# A nanobody against a Bacteroidota four helix bundle protein

The target is a four helix bundle protein from a Bacteroidota bacterium. The surface that the nanobody covers consists of two helical stretches and their adjoining loops, where alanine, valine and leucine side chains lie among charged residues.

Target sequence: MEKQQRSQQLIDRAKEQAIAVINLADALPVTRSADVMARQIIRSAASVGANYRAACRARSHAEFVSKMHDVQEEADETQYWLELLFRKGYIERAVYDVIAKEASELTAIFTASYTTARKNRV

Starting nanobody sequence: QVQLVESGGGLVQAGDSLRLSCAASGLTDNVLFMGWFRQAPGREREFVASILLSSGRTYGTDSVKGRFAISRDNAKNTMYLQMNSLKPEDTAVYYCAAVLRLLGLGLETYWGQGTQVTVSS

Folding the sequences together gives this model.
């Protein structure tokens, strides 16, 4: 598989995760805390894909490293908000287990990509 | 009305394969994902594998990775779990689940009745 096709597949995967998170957030109860957490998790989940797409279009290695740093941070933050939603009781374990598994896998992928890119910095 | 019916369970030997089926009816466009969970006696129900309906992307828990494969036939509203290289620790009741977004009511999980899988050594 060509590098460009692999990057597009990961862009699409991150977008699919963001959509799943948006659907979850839209189903949260109407409370002050749920509203705050919904806004935060939508922003972080959408930013993963947006920043990764920007990283794939970087004009220099330094720009790529900088964007990948943002990607892995946003992916990790999405995991944080998922855990809070679960611990608060806003999403049940079955839902959390499925969505958090993908969030964890994306974080691992992007952290590895960032770590590799950083090592290759000149 | 959402109904999920599992089939394909049984008694097998370690190393054997089984294919579970989940026939779904009453599903709407609001289904986010479907999945398989299992519960062994005296233990909590645990996640096994899932499929996201918007993309067909699948996920599996670490203990079954590489051995179990989830798939879905959209035309038949049927989800499958192919279980290969079965081990005695896979012995459990396997439940099909569907998670739907109900506007204004949150997320709802619908469960099947379960199908027993027993793996002897």
């Amino acid at each position: 598989m060509e590098k460009q096709q692999r990057s597009q597949q990961l862009i699409d995967r991150a977008k699919e995760q963001a959509i799943a998170v948006i659907n979850l957030a839209d189903a949260l109860p109407v409370t002050r805390s749920a509203d705050v957490m919904a806004r935060q998790i939508i922003r972080s989940a959408a930013s993963v894909g947006a920043n990764y797409r920007a990283a794939c279009r970087a004009r220099s290695h330094a720009e790529f490293v900088s964007k990948m740093h943002d990607v892995q941070e946003e992916a990790d933050e999405t995991q944080y908000w998922l855990e809070l939603l679960f611990r608060k009781g806003y999403i049940e374990r079955a839902v959390y287990d499925v969505i958090a598994k993908e969030a964890s896998e994306l974080t691992a992928i992007f952290t590895a990509s960032y770590t590799t890119a950083r090592k290759n910095r000149v | 009305q959402v109904q999920l019916v599992e089939s394909g369970g049984g008694l097998v030997q370690a190393g054997d394969s089984l294919r579970l089926s989940c026939a779904a009816s009453g599903l709407t466009d609001n289904v986010l994902f479907m999945g398989w969970f299992r519960q062994a006696p005296g233990r909590e129900r645990e996640f096994v594998a899932s499929i996201l309906l918007s993309s067909g992307r699948t996920y599996g828990t670490d203990s079954v990775k590489g051995r179990f494969a989830i798939s879905r036939d959209n035309a038949k509203n049927t989800m499958y779990l192919q279980m290969n290289s079965l081990k005695p620790e896979d012995t459990a009741v396997y439940y099909c689940a569907a998670v739907l977004r109900l506007l204004g009511l949150g997320l709802e999980t619908y469960w099947g009745q379960g199908t027993q899988v027993t793996v002897s050594s």

All structures and binding effects described here are predicted by computation, and none is measured. Residues are numbered sequentially along each chain, without an antibody numbering scheme. Each variant carries replacements in the binder and is made from, and compared with, the best design so far, called the reference.

## p.Leu52Met/p.Arg101Ala/p.Leu103Arg

The complex bearing these replacements is predicted to be much tighter than the starting one, and the variant becomes the reference. In CDR2, Leu52 only grazes target Glu16, whereas Met52 rests against target Ala20. In CDR3, Ala101 gives up the arginine's packing against target Asn23, and Arg103 approaches target Asp26 and Ala27, where leucine had no steady partner.

Binder Arg57 and Lys65 also gain salt bridges to target Glu16 and Glu105, respectively, and binder Gly104 gains a backbone hydrogen bond to target Asp26. Better charge pairing plausibly contributes, but no single replacement can take the credit.

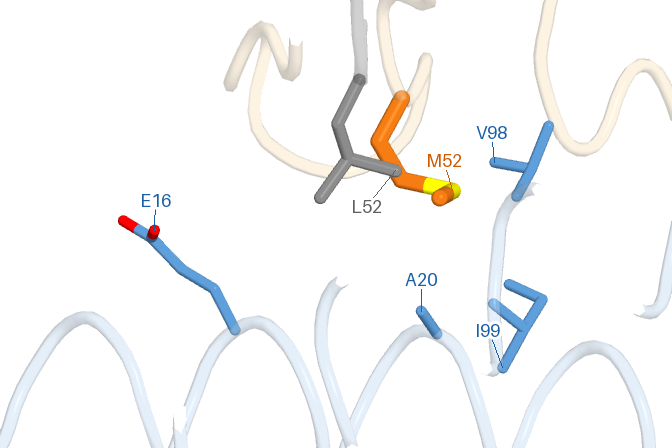
The p.Leu52Met site with target Glu16, Ala20, Val98 and Ile99; close-ups show the old side chain in gray, the new in orange and target residues in blue. These views use one predicted model apiece and draw its polar contacts as dashes; the text goes by what most predictions agree on, which may be fewer bonds.

## p.Gly104Glu

Predicted affinity decreases following p.Gly104Glu in CDR3, so the reference stands. Glutamate keeps the backbone hydrogen bonds to target Asp26 and Ala27 and adds contact with target Val30. The cost may come from placing a negative charge near Asp26, or from losing glycine's conformational freedom.

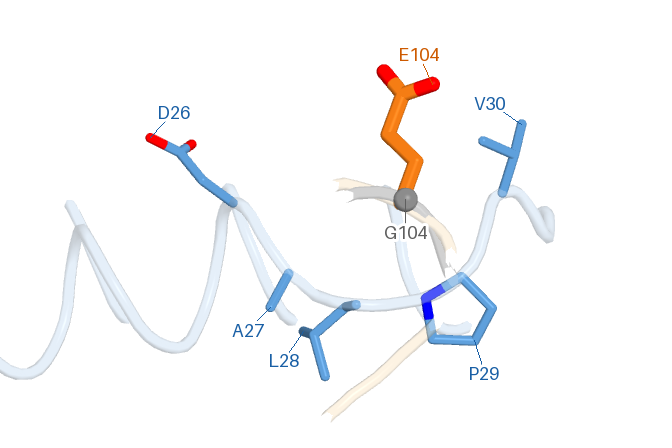
The p.Gly104Glu site with target Asp26 through Val30.

## p.Leu32Ala

Consider p.Leu32Ala in CDR1, which greatly worsens modelled binding and is set aside. Leu32 lightly touches target Ala20, Asn23 and Leu24, while the alanine variant cannot be placed reliably on the target. A methyl group may be too small to cover this patch.

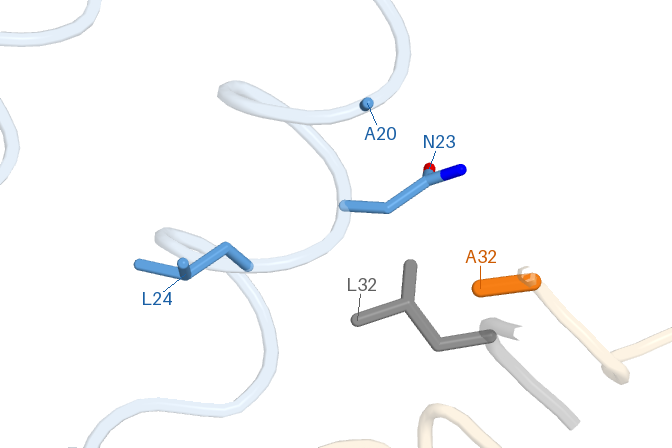
The p.Leu32Ala site with target Ala20, Asn23 and Leu24.

## p.Leu32Trp/p.Arg103Gln/p.Gly106Leu

With these replacements, the complex is expected to be much looser, and the reference is unchanged. Trp32 packs more extensively than leucine, against target Ala20, Asn23, Leu24, Val95 and Ile99. In CDR3, however, neither Gln103 nor Leu106 holds a steady contact, and the backbone bonds from binder Gly106 to target Ala27 and binder Gly104 to target Asp26 disappear. Binder Met52 and Ser55 lose packing too. These losses seem to outweigh the added hydrophobic contact, though the replacements cannot be judged separately.

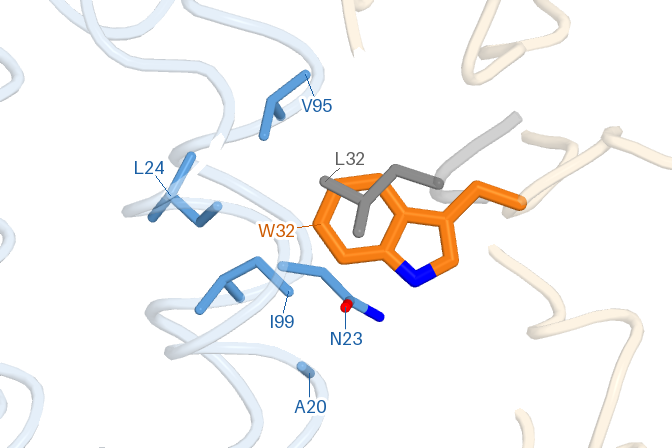
The p.Leu32Trp site with target Ala20, Asn23, Leu24, Val95 and Ile99.

## p.Leu102Tyr

Computed affinity increases following p.Leu102Tyr in CDR3, and this variant becomes the reference. Tyrosine, like leucine, only brushes target Ala27, so its own contacts do not explain the gain. Its neighbour Arg103 now forms a salt bridge with target Asp26, suggesting an indirect effect on how the loop sits.

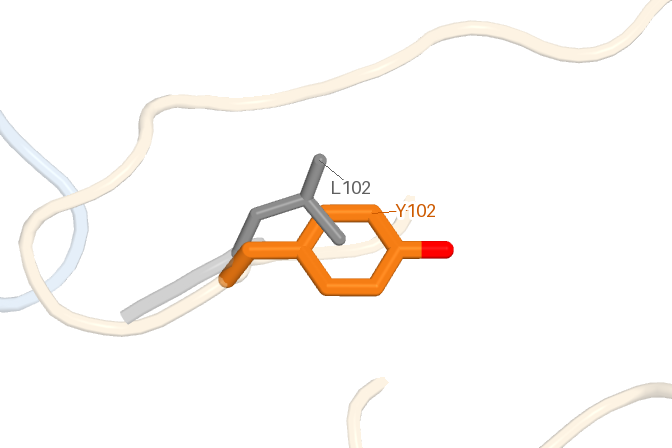
The p.Leu102Tyr site, with no target residue near enough to be drawn.

## p.Arg57Tyr

Consider p.Arg57Tyr in CDR2, which is predicted to worsen binding sharply and is not kept. Arg57 lies against the like-charged target Arg13 but forms a salt bridge with target Glu16. Tyrosine touches both while removing repulsion and attraction alike. The salt bridge appears to be worth more than the relief from repulsion.

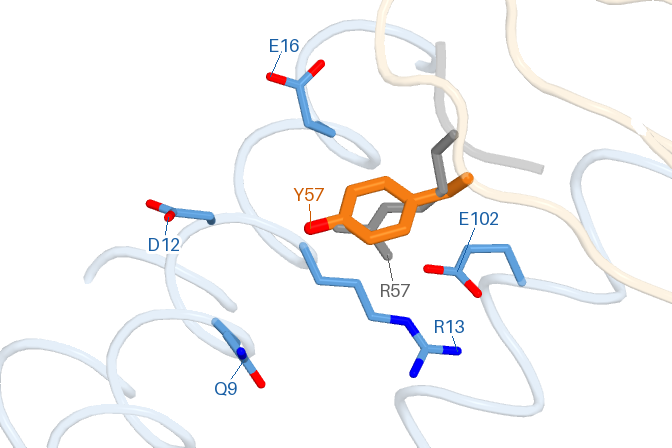
The p.Arg57Tyr site with target residues including Arg13 and Glu16.

## p.Arg57Lys/p.Ala101Val/p.Gly106Ser

The complex formed by this variant is predicted to be much looser than that of the reference, which stays. No dependable binding arrangement emerges. In the reference, binder Arg57 pairs with target Glu16, Ala101 skims target Asn23 and Ala27, and Gly106 bonds to the backbone of target Ala27. Lysine keeps the charge but alters its geometry, and the larger CDR3 side chains could crowd the loop; the cause remains unresolved.

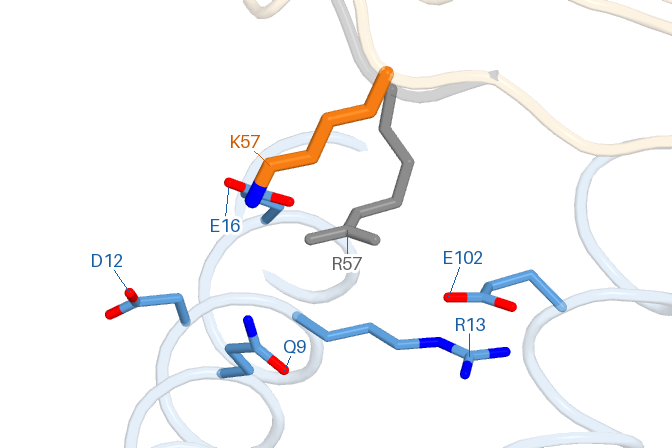
The p.Arg57Lys site, with the variant laid onto the earlier design's pose, near target Arg13 and Glu16.

## p.Phe33Leu

Modelled affinity falls steeply following p.Phe33Leu in CDR1, so phenylalanine is retained. Its ring spans target Val95 and Val98, whereas leucine reaches only Val98. Hydrophobic character alone seems insufficient without the breadth to cover both valines.

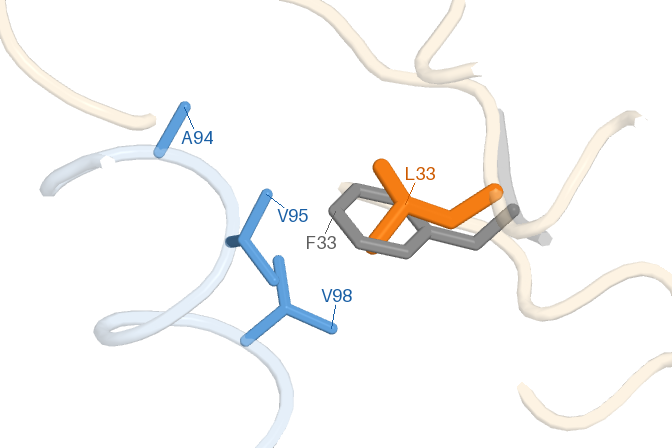
The p.Phe33Leu site with target Ala94, Val95 and Val98.

## p.Arg103Tyr

Consider p.Arg103Tyr in CDR3, which leaves predicted binding about the same and does not displace the reference. The salt bridge to target Asp26 gives way to packing against the same residue. Either the ring compensates or this bridge contributes little.

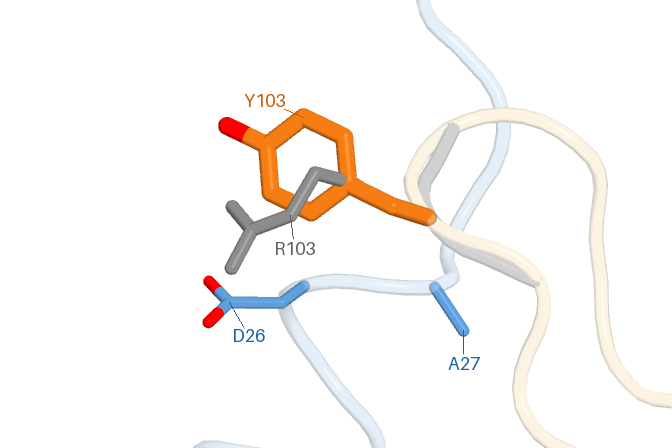
The p.Arg103Tyr site with target Asp26 and Ala27.

## p.Leu32Val

The complex bearing p.Leu32Val is expected to be much looser, and the variant is dropped. Valine loses even the light contact that leucine makes with target Ala20, Asn23 and Leu24. As with alanine, a shorter side chain probably cannot reach from CDR1 to this helix.

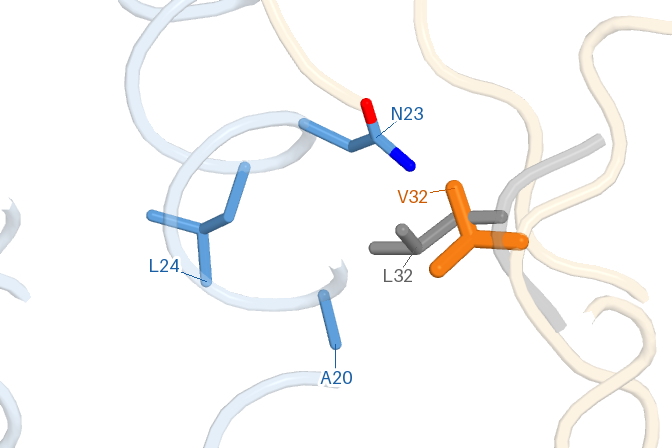
The p.Leu32Val site with target Ala20, Asn23 and Leu24.

## p.Phe33Tyr/p.Ser55Tyr/p.Gly104Ser

Predicted affinity decreases greatly following these replacements, one in each CDR, and none is carried forward. Tyr33 keeps target Val98 but loses Val95. Tyr55 adds target Ile19 to serine's contact with target Glu16. Ser104 retains the backbone bond to target Asp26, but both it and binder Leu105 lose theirs to target Ala27. Poorer valine coverage and disrupted backbone pairing are both plausible causes.

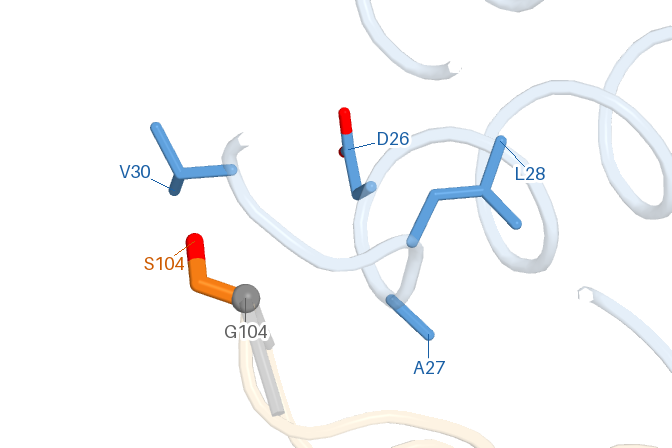
The p.Gly104Ser site with target Asp26, Ala27, Leu28 and Val30.

## p.Leu32Ile/p.Ser54Lys/p.Leu105Asn

Consider this combination, which strongly worsens computed binding and leaves the reference in place. Ile32, like leucine, makes only glancing contacts. In CDR2, Lys54 loses serine's slight contact with target Ile19 and Asn23, while in CDR3 Asn105 preserves the backbone bond to target Ala27. Elsewhere, binder Met52 loses its packing against target Ala20, and binder Gly104 its bond to target Ala27. The harm may thus be partly indirect and cannot be assigned to one replacement.

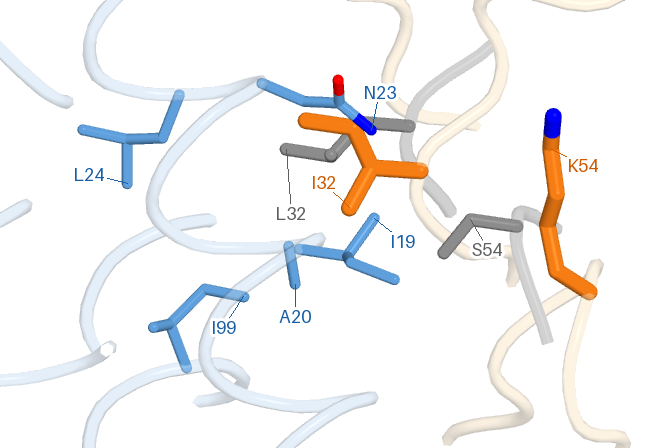
The p.Leu32Ile/p.Ser54Lys sites with target Ile19, Ala20, Asn23, Leu24 and Ile99.

## p.Leu107Gly

With p.Leu107Gly in CDR3, the complex is predicted to be much looser, so leucine stays. Leu107 rests against target Ala27, and without its side chain the binder has no well-defined placement. Glycine probably removes a hydrophobic support while making the loop more flexible.

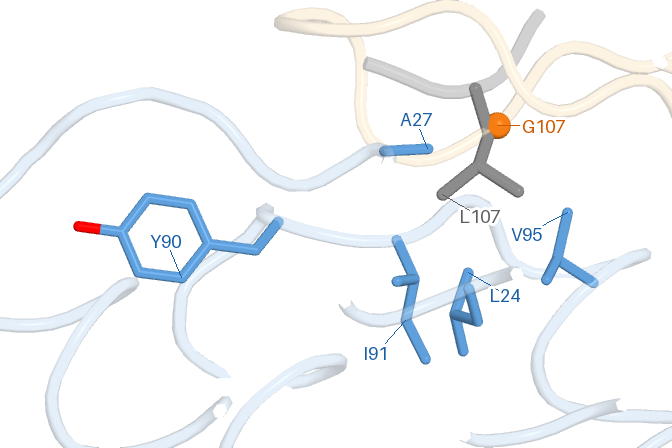
The p.Leu107Gly site with target Leu24, Ala27, Tyr90, Ile91 and Val95.

## p.Leu105Phe

Modelled affinity is roughly maintained following p.Leu105Phe in CDR3, and the reference is kept. Both residues bond to target Ala27 backbone to backbone, which may explain why exchanging these hydrophobic side chains matters little.

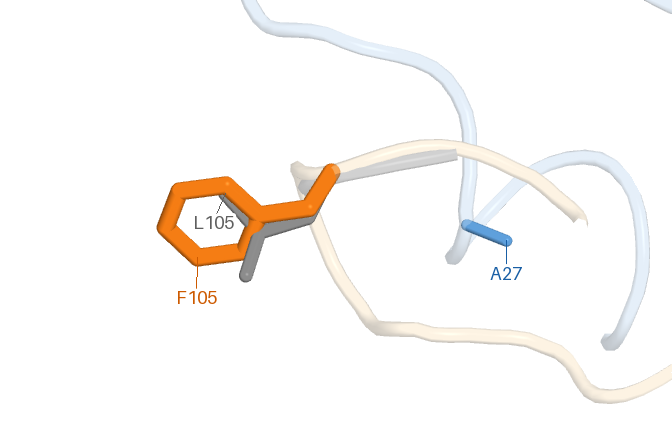
The p.Leu105Phe site with target Ala27.

## p.Leu32Tyr

Consider p.Leu32Tyr in CDR1, which improves predicted binding and gives the new reference. Where leucine only grazes target Ala20, Asn23 and Leu24, tyrosine packs against them and forms a hydrogen bond to the Ala20 backbone. Binder Leu107 also gains contact with target Val95. Greater reach with a polar tip plausibly suits this site, consistent with the losses for alanine and valine. Tryptophan and isoleucine appear only alongside other replacements, so their own effects are unknown.

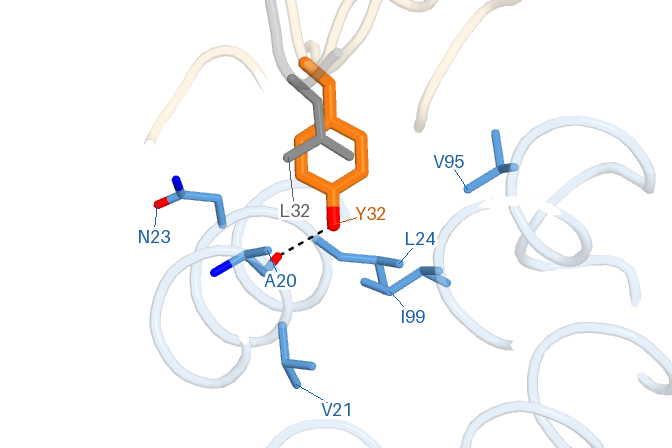
The p.Leu32Tyr site with target residues including Ala20, Asn23 and Leu24.

## The resulting design

The best design overall carries p.Leu32Tyr/p.Leu52Met/p.Arg101Ala/p.Leu102Tyr/p.Leu103Arg. It is predicted to bind far better than the starting nanobody, and its interface is modelled with confidence.

Final sequence: QVQLVESGGGLVQAGDSLRLSCAASGLTDNVYFMGWFRQAPGREREFVASIMLSSGRTYGTDSVKGRFAISRDNAKNTMYLQMNSLKPEDTAVYYCAAVLAYRGLGLETYWGQGTQVTVSS

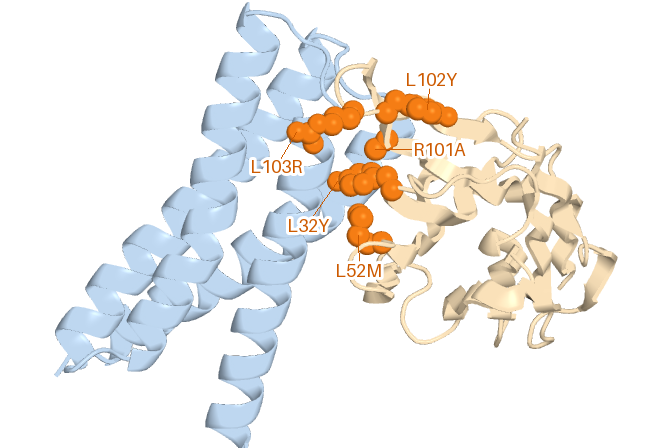
The whole final complex, with the target in pale blue, the binder in pale orange and side chains that differ from the start as orange spheres.

## What this target wants from a binder

The predictions favor aromatic side chains in CDR1: tyrosine at binder position 32 against target Ala20, Asn23 and Leu24, and phenylalanine at 33 across target Val95 and Val98. Binder Met52 and Leu107 extend this hydrophobic contact, as do framework Phe37, Phe47 and Trp111, which no variant tests.

They also favor arginine at binder position 57, paired with target Glu16, and a CDR3 whose residues 104 to 106 meet target Asp26 and Ala27 through the backbone, with glycine at 104 and 106. Tyrosine at binder position 102 helps, probably indirectly, while 103 accepts arginine or tyrosine and 105 leucine or phenylalanine.

The predictions argue against shortening binder residue 32, shrinking Phe33, removing the Leu107 side chain, trading Arg57 for tyrosine or placing glutamate at 104. Added side-chain contact is not favored where it comes with lost backbone pairing.